Engineer: The target is the bacterial S23 ribosomal protein.

Target sequence: MSLPKSLLDLKLVQETRKFIVIIYRITDLLPDTEKYGLVSQMRRAVTSILANIVEGYGRETKKDKLHFYIIARGSFREIECFILILKDLSYISIEQYNYLVKSKDVVGGLLTNFIKSKS

Starting minibinder: MTTMEKAKAAVKAVAENPSDETAEELFKIAKEANRERRAGDVTSEEDAEYTKLFNEGYDLLFDYQQQ

This is the structural model for those sequences.
């Protein structure tokens, strides 16, 4: 089953897909000791953002849709926490941290506005 | 080539042709630079130059993303 074009054309979806790629690139910088730790956890959290947007999009009622969009927001907040941890542990440079913050702010703003428009 | 020379080339490549390929190369070289910076194998002047280069590269990538 293919995902609908109306979903794929959402700015939120497009920017979340780009952000997922960024998180995968950043987590590739982490030491091998984090492969089953922060690498795994961050990749799970960032892909969950998109997965829950897609799930909510396919639901019939406003209430069901919002349930999944709010879960996506929870996953987004997890990513924000992990980004702080990467900085605190010096796993990423300050340049990389600033890039991540700018990149996550794009998704965060779109997600917040999206949820507002659907509530 | 030194890591610094690679970093300068990677940022130039992003500036000339921002793409998934040039982004991937920038991150690959950033990983090498991070290892050297953490190991204490760079001078204060080299660290400042890396900061300038990678900020430039990431700003170019961010602008590319927003198109």
């Amino acid at each position: 089953m293919s995902l609908p074009k109306s979903l794929l054309d959402l700015k939120l979806v497009q920017e979340t897909r780009k952000f997922i790629v960024i998180i995968y690139r950043i987590t590739d910088l982490l030491p091998d000791t984090e492969k089953y730790g922060l690498v795994s956890q961050m990749r799970r959290a960032v892909t969950s953002i998109l997965a829950n947007i897609v799930e909510g999009y396919g639901r019939e009622t406003k209430k069901d849709k919002l349930h999944f969009y709010i879960i996506a927001r929870g996953s987004f907040r997890e990513i924000e926490c992990f980004i702080l941890i990467l900085k605190d542990l010096s796993y990423i440079s300050i340049e990389q941290y600033n890039y991540l913050v700018k990149s996550k702010d794009v998704v965060g703003g779109l997600l917040t506005n999206f949820i507002k428009s659907k509530s | 080539m030194t890591t610094m020379e690679k970093a300068k080339a990677a940022v130039k490549a992003v500036a000339e042709n921002p793409s998934d390929e040039t982004a991937e190369e920038l991150f690959k070289i950033a990983k090498e630079a991070n290892r050297e910076r953490r190991a204490g194998d760079v001078t204060s002047e080299e660290d400042a130059e890396y900061t300038k280069l990678f900020n430039e590269g990431y700003d170019l990538l961010f602008d590319y993303q927003q198109q």

All structures and outcomes here are computed predictions, untested by experiment.

Imagine the starting binder, our first baseline, with E24A+F27S+F54M+F62Y. How would its affinity compare?

Analyst: Much lower, by prediction. The binder's F27, on helix 2, leaves the target's R25, I26 and Y99, and positions 24 and 54 lose contact. The pose changes, with helix 3's position 62 moving from the target's Y99, K102 and V106 to K18 and V21.

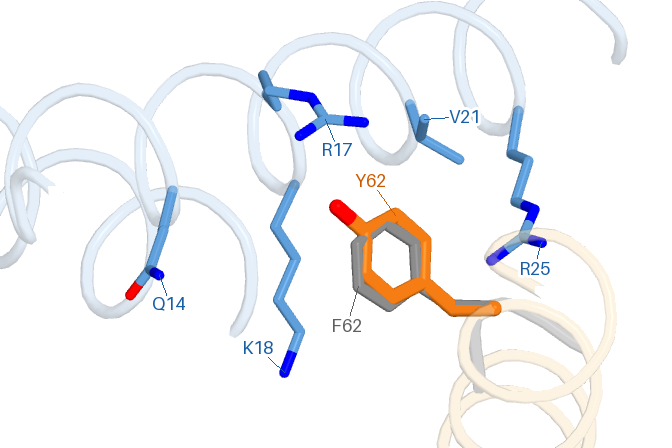
F62Y near target K18 and V21, with the old binder overlaid on the new pose (old side chain gray, new orange, target blue). Here and below, any dashes link polar atoms that lie close in one sampled model; the text goes by what most predictions agree on, which may be fewer bonds.

Engineer: Does D20H+K31P push affinity up or down?

Analyst: Sharply down in the model, with no reliable placement. Histidine removes the acid paired with the target's R25, and proline probably disrupts helix 2 beside the target's D28 and L29.

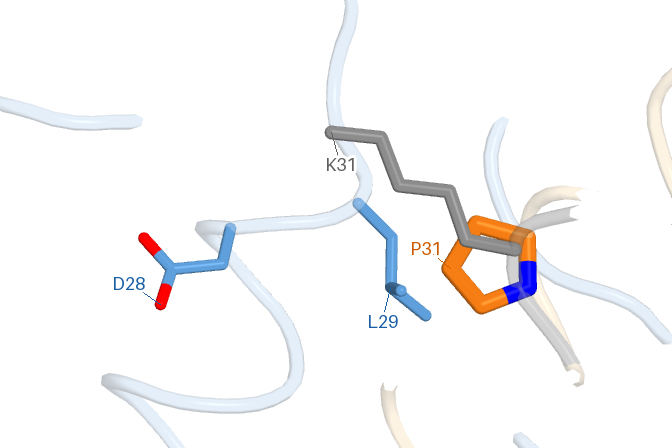
K31P on the earlier pose, beside target D28 and L29.

Engineer: How does A23S+A30G+Y58F+F62H stack up against the baseline?

Analyst: Far behind, computationally. S23 gains a hydrogen bond to the target's R25, but F58 loses one to Q96, and H62 misses V106. Glycine may also loosen helix 2.

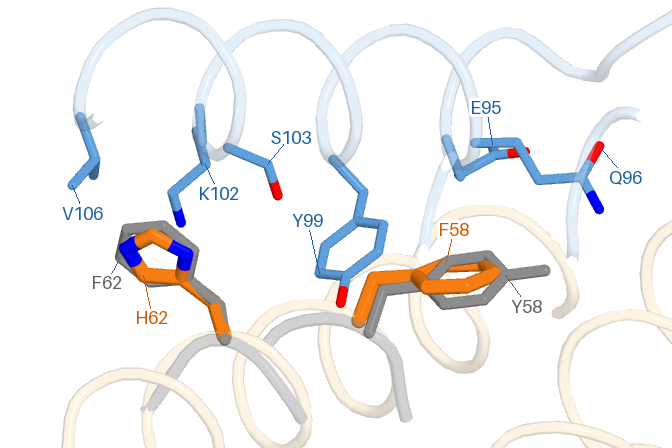
Y58F and F62H with target E95, Q96, Y99, K102 and V106.

Engineer: Suppose the only change is R38K+T51H. What happens to affinity?

Analyst: It is predicted to rise, making this the new baseline. On helix 3, H51 hydrogen-bonds to and rests against the target's E95, as threonine did. K38 on helix 2 keeps the bond to S90's backbone but releases Y91, while the binder's Q66 reaches the target's V106. These contacts don't clearly explain the gain.

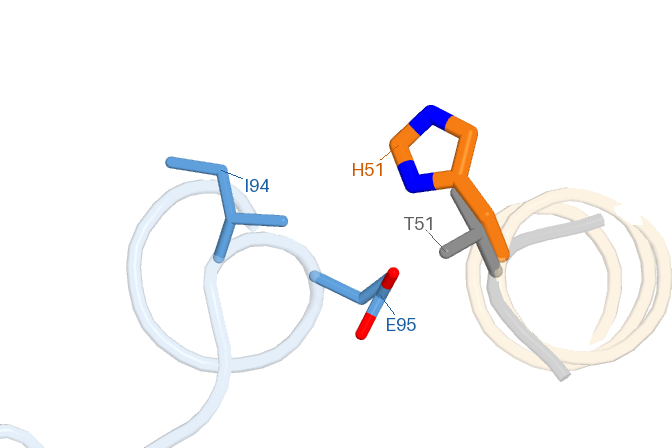
T51H beside target I94 and E95.

Engineer: Which way does K31Y+R37M+L61I+Q66Y move binding?

Analyst: Steeply down, by prediction, leaving no dependable pose. Methionine cannot replace R37's salt bridge to the target's E95. The other mutations alter residues touching the target's L29, Y99 and V106, so the cause is unresolved.

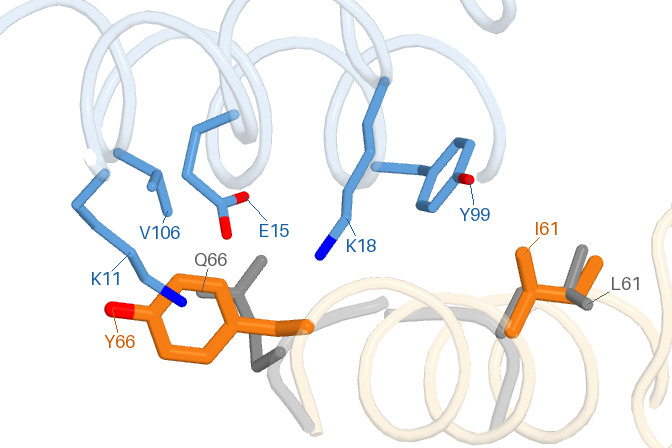
Q66Y and L61I on the earlier pose, near target Y99 and V106.

Engineer: Where does F27Q+F62Y stand?

Analyst: Far behind in predicted binding, with its placement uncertain. Both original rings touch the target's Y99, and making both positions more polar may weaken that hydrophobic cluster.

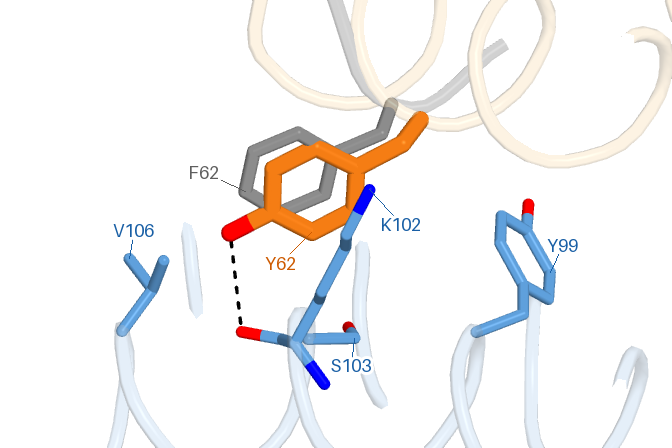
F62Y with target Y99, K102 and V106.

Engineer: Picture the baseline with N34H+Y58F. How does it compare?

Analyst: Predicted affinity is roughly unchanged, so the baseline stays. Both positions give up hydrogen bonds to the target's Q96, but H34 finds the backbone of loop residues S90 and I92. F58 still lies against E95, Q96 and Y99, suggesting the ring matters more than the hydroxyl.

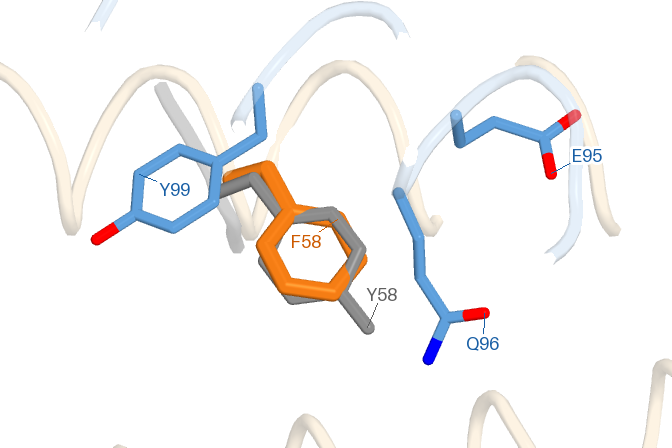
Y58F against target E95, Q96 and Y99.

Engineer: Up or down for A23L+F54Y+D59E+Q66K?

Analyst: Far down in the prediction, without a trustworthy pose. Bulk is added near the target's R25 and E95, the acid paired with K102 lengthens, and a charge arrives by hydrophobic V106. Any could contribute.

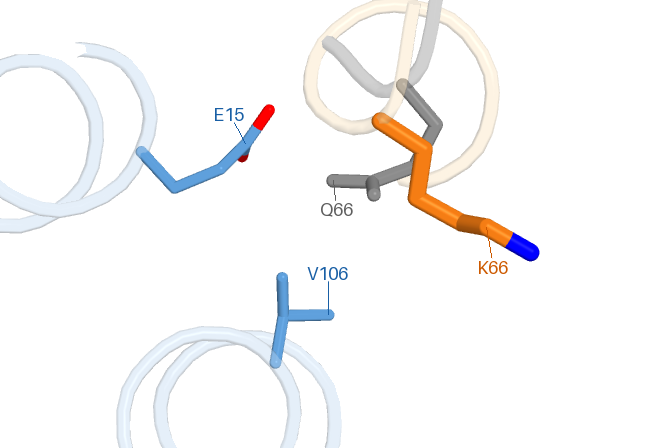
Q66K near target E15 and V106.

Engineer: How does H51Q+F54R+D59E+L61Q measure up?

Analyst: It is modelled far behind and finds no convincing position. Helix 3 loses the rings covering the target's E95 and the leucine against Y99. Flexible polar replacements probably cover that surface poorly.

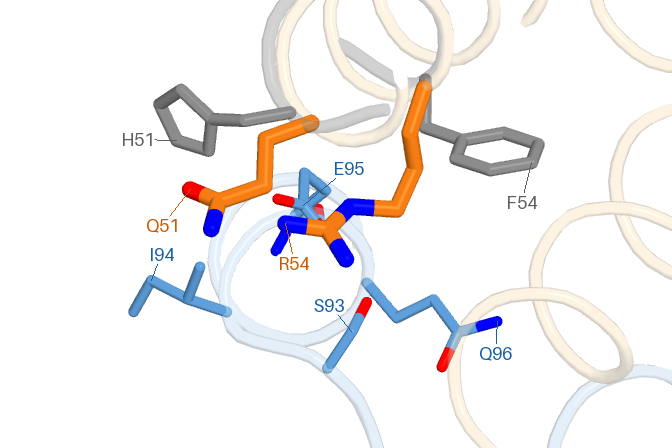
F54R and H51Q on the earlier pose, around target E95.

Engineer: Imagine just D20E+Q65E. What becomes of affinity?

Analyst: It is expected to be comparable, and neither mutation is kept. E20 preserves the salt bridge to the target's R25. E65, late in helix 3, retains glutamine's contacts with the target's K18, I22 and Y99.

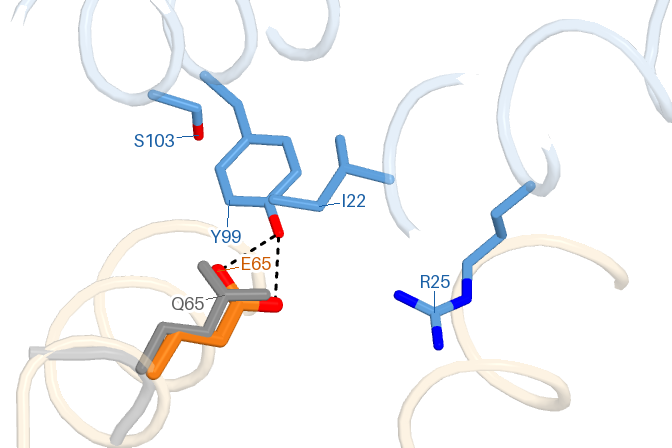
Q65E with target I22, R25 and Y99.

Engineer: Does N55H+Y58R raise or lower it?

Analyst: It lowers predicted affinity greatly, and the pose becomes unreliable. Arginine removes the ring spanning the target's E95, Q96 and Y99, a plausible cause, though H55 also changes an E95 contact.

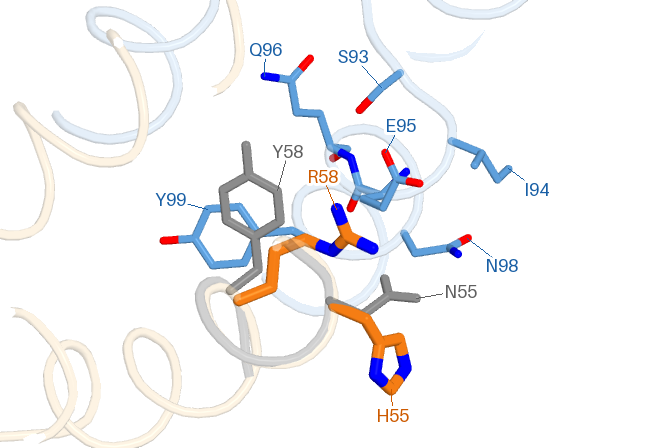
Y58R and N55H on the earlier pose, near target E95, Q96 and Y99.

Engineer: How does D20R+A23D fare against the baseline?

Analyst: Behind it, by prediction. R20 only grazes the target's R25, which now pairs with the binder's D23 and E24. Those bridges apparently don't compensate for reversing the charge at position 20.

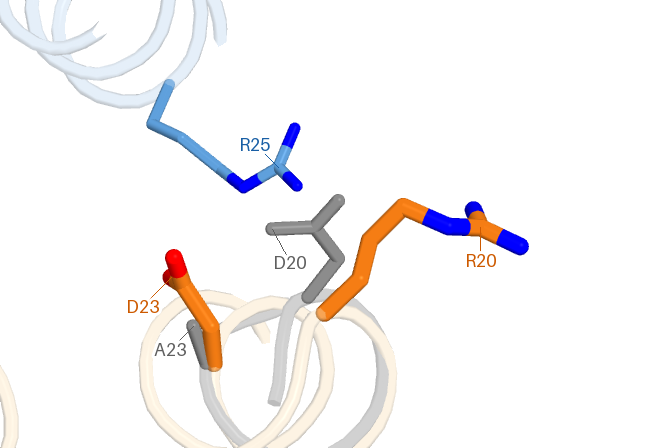
D20R and A23D around target R25.

Engineer: Consider a version with F27Q+N55S+Y58F+F62H. How would it bind?

Analyst: More weakly, the model says. Q27 hydrogen-bonds to the target's Q96 but abandons I26 and Y99. S55 hardly reaches E95, F58 lacks its hydrogen bond, and H62 again misses V106. Reduced hydrophobic coverage may explain the drop.

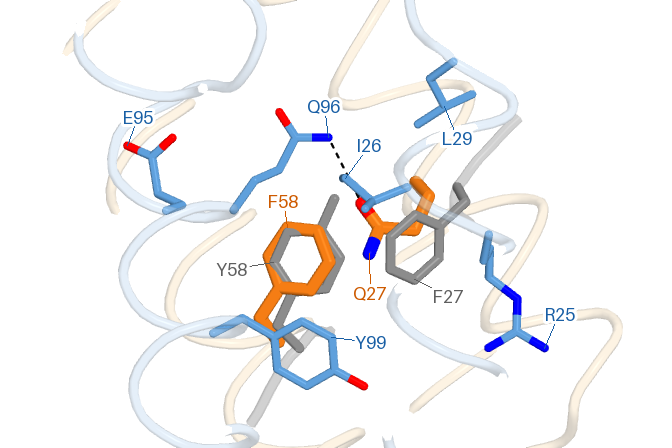
F27Q and Y58F among target R25, I26, Q96 and Y99.

Engineer: What direction do you expect for F27Q+R37K?

Analyst: Strongly down, in the prediction. Q27 merely brushes the target patch that phenylalanine covered, and K37 fails to hold E95. The charge is conserved, so arginine's reach and forked tip may matter.

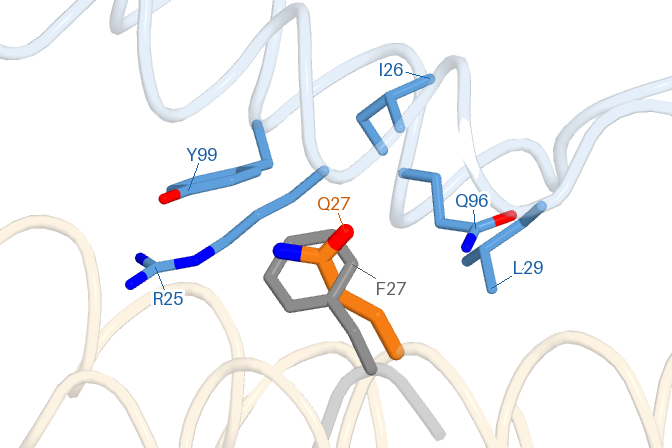
F27Q facing target R25, I26, L29, Q96 and Y99.

Engineer: How does F27N+K31T+Y58F+Q65E stack up?

Analyst: Ahead in predicted binding, and it becomes the baseline. N27 and T31 trade their old contacts for hydrogen bonds to the target's Q96, while N34 shifts to S90's backbone. F58 keeps the ring contacts, and E65 now forms a salt bridge with R25. This polar network may make up for losing F27, though no mutation is isolated.

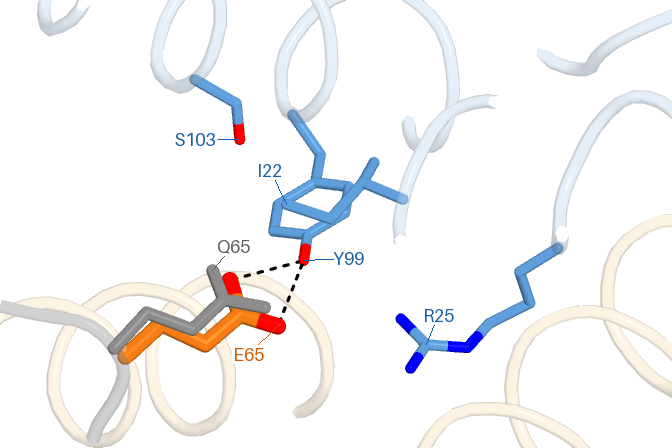
Q65E with target I22, R25 and Y99.

Engineer: Imagine that baseline with A23I+E24R+R37L+E65Y. How does affinity compare?

Analyst: It is predicted to be lower. I23 loses the target's R25, and R24 puts a like charge beside it, despite pairing with D28. L37 lets go of E95, and Y65 exchanges R25 and Y99 for contact with K18 and I22. Poorer charge matching is a likely reason.

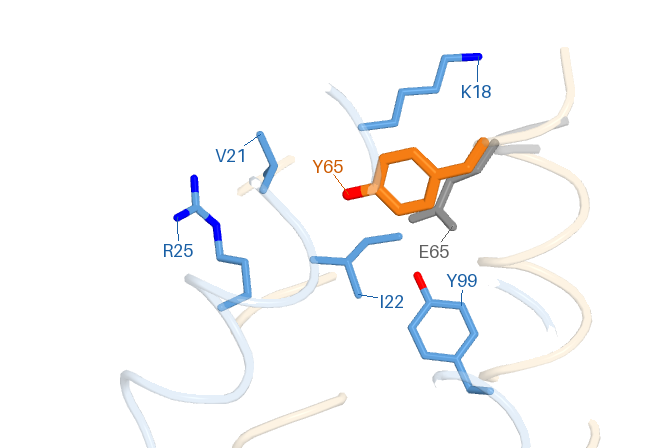
E65Y among target K18, I22, R25 and Y99.

Engineer: Would D20E+E24V+N34H+K38I send it up or down?

Analyst: Well down, computationally, with no credible pose. D20E and N34H each appeared in neutral rounds, which casts suspicion on V24 and I38. These helix-unfriendly branched residues replace charged ones touching the target's R25 and S90. The baseline has changed since those rounds, though, so this is tentative.

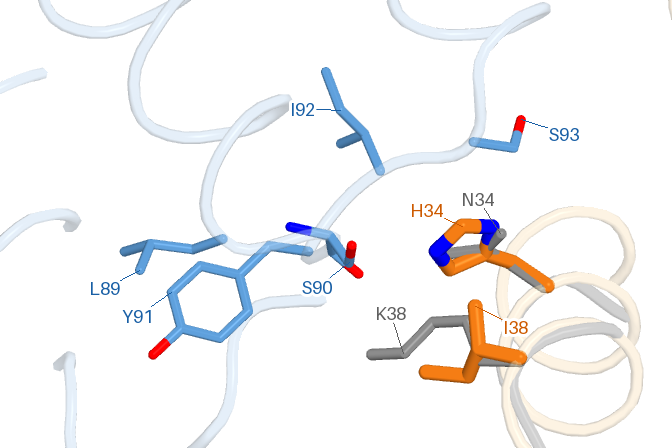
N34H and K38I on the earlier pose, by the target's S90 to S93 loop.

Engineer: Which design comes out best, and what does this target want?

Analyst: The one carrying F27N+K31T+R38K+T51H+Y58F+Q65E, predicted to bind far better than the start, with a confidently modelled interface.

Final sequence: MTTMEKAKAAVKAVAENPSDETAEELNKIATEANRERKAGDVTSEEDAEYHKLFNEGFDLLFDYEQQ

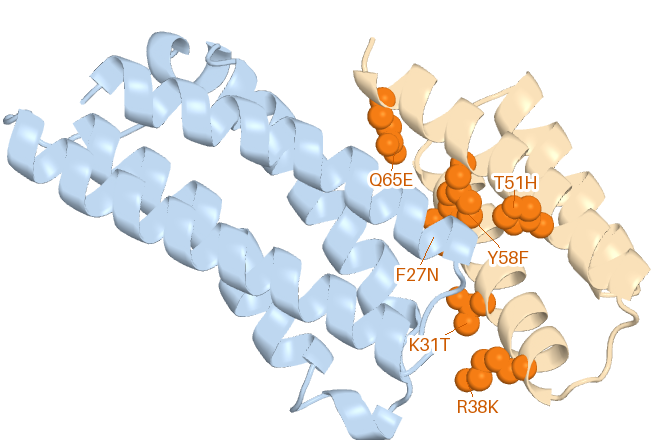
The final complex, with target pale blue, binder pale orange and side chains changed from the start as orange spheres.

Analyst: The predictions favor a largely hydrophobic face on the binder's helix 3: H51 and F54 over the target's E95, an aromatic ring at 58, L61 against Y99, and F62 reaching from Y99 to V106. Around it they favor matched charges, with acids at binder positions 20 and 65 for the target's R25, D59 for K102, and R37 for E95. On helix 2, small polar residues at 27 and 31 suit the target's Q96, at least in combination, while N34 and K38 meet the S90 loop.

They disfavor proline within helix 2, positive charges near the target's R25, glutamine at binder position 27, and replacing R37, F54 or F62. Every round combines mutations, so each single-position preference remains an inference.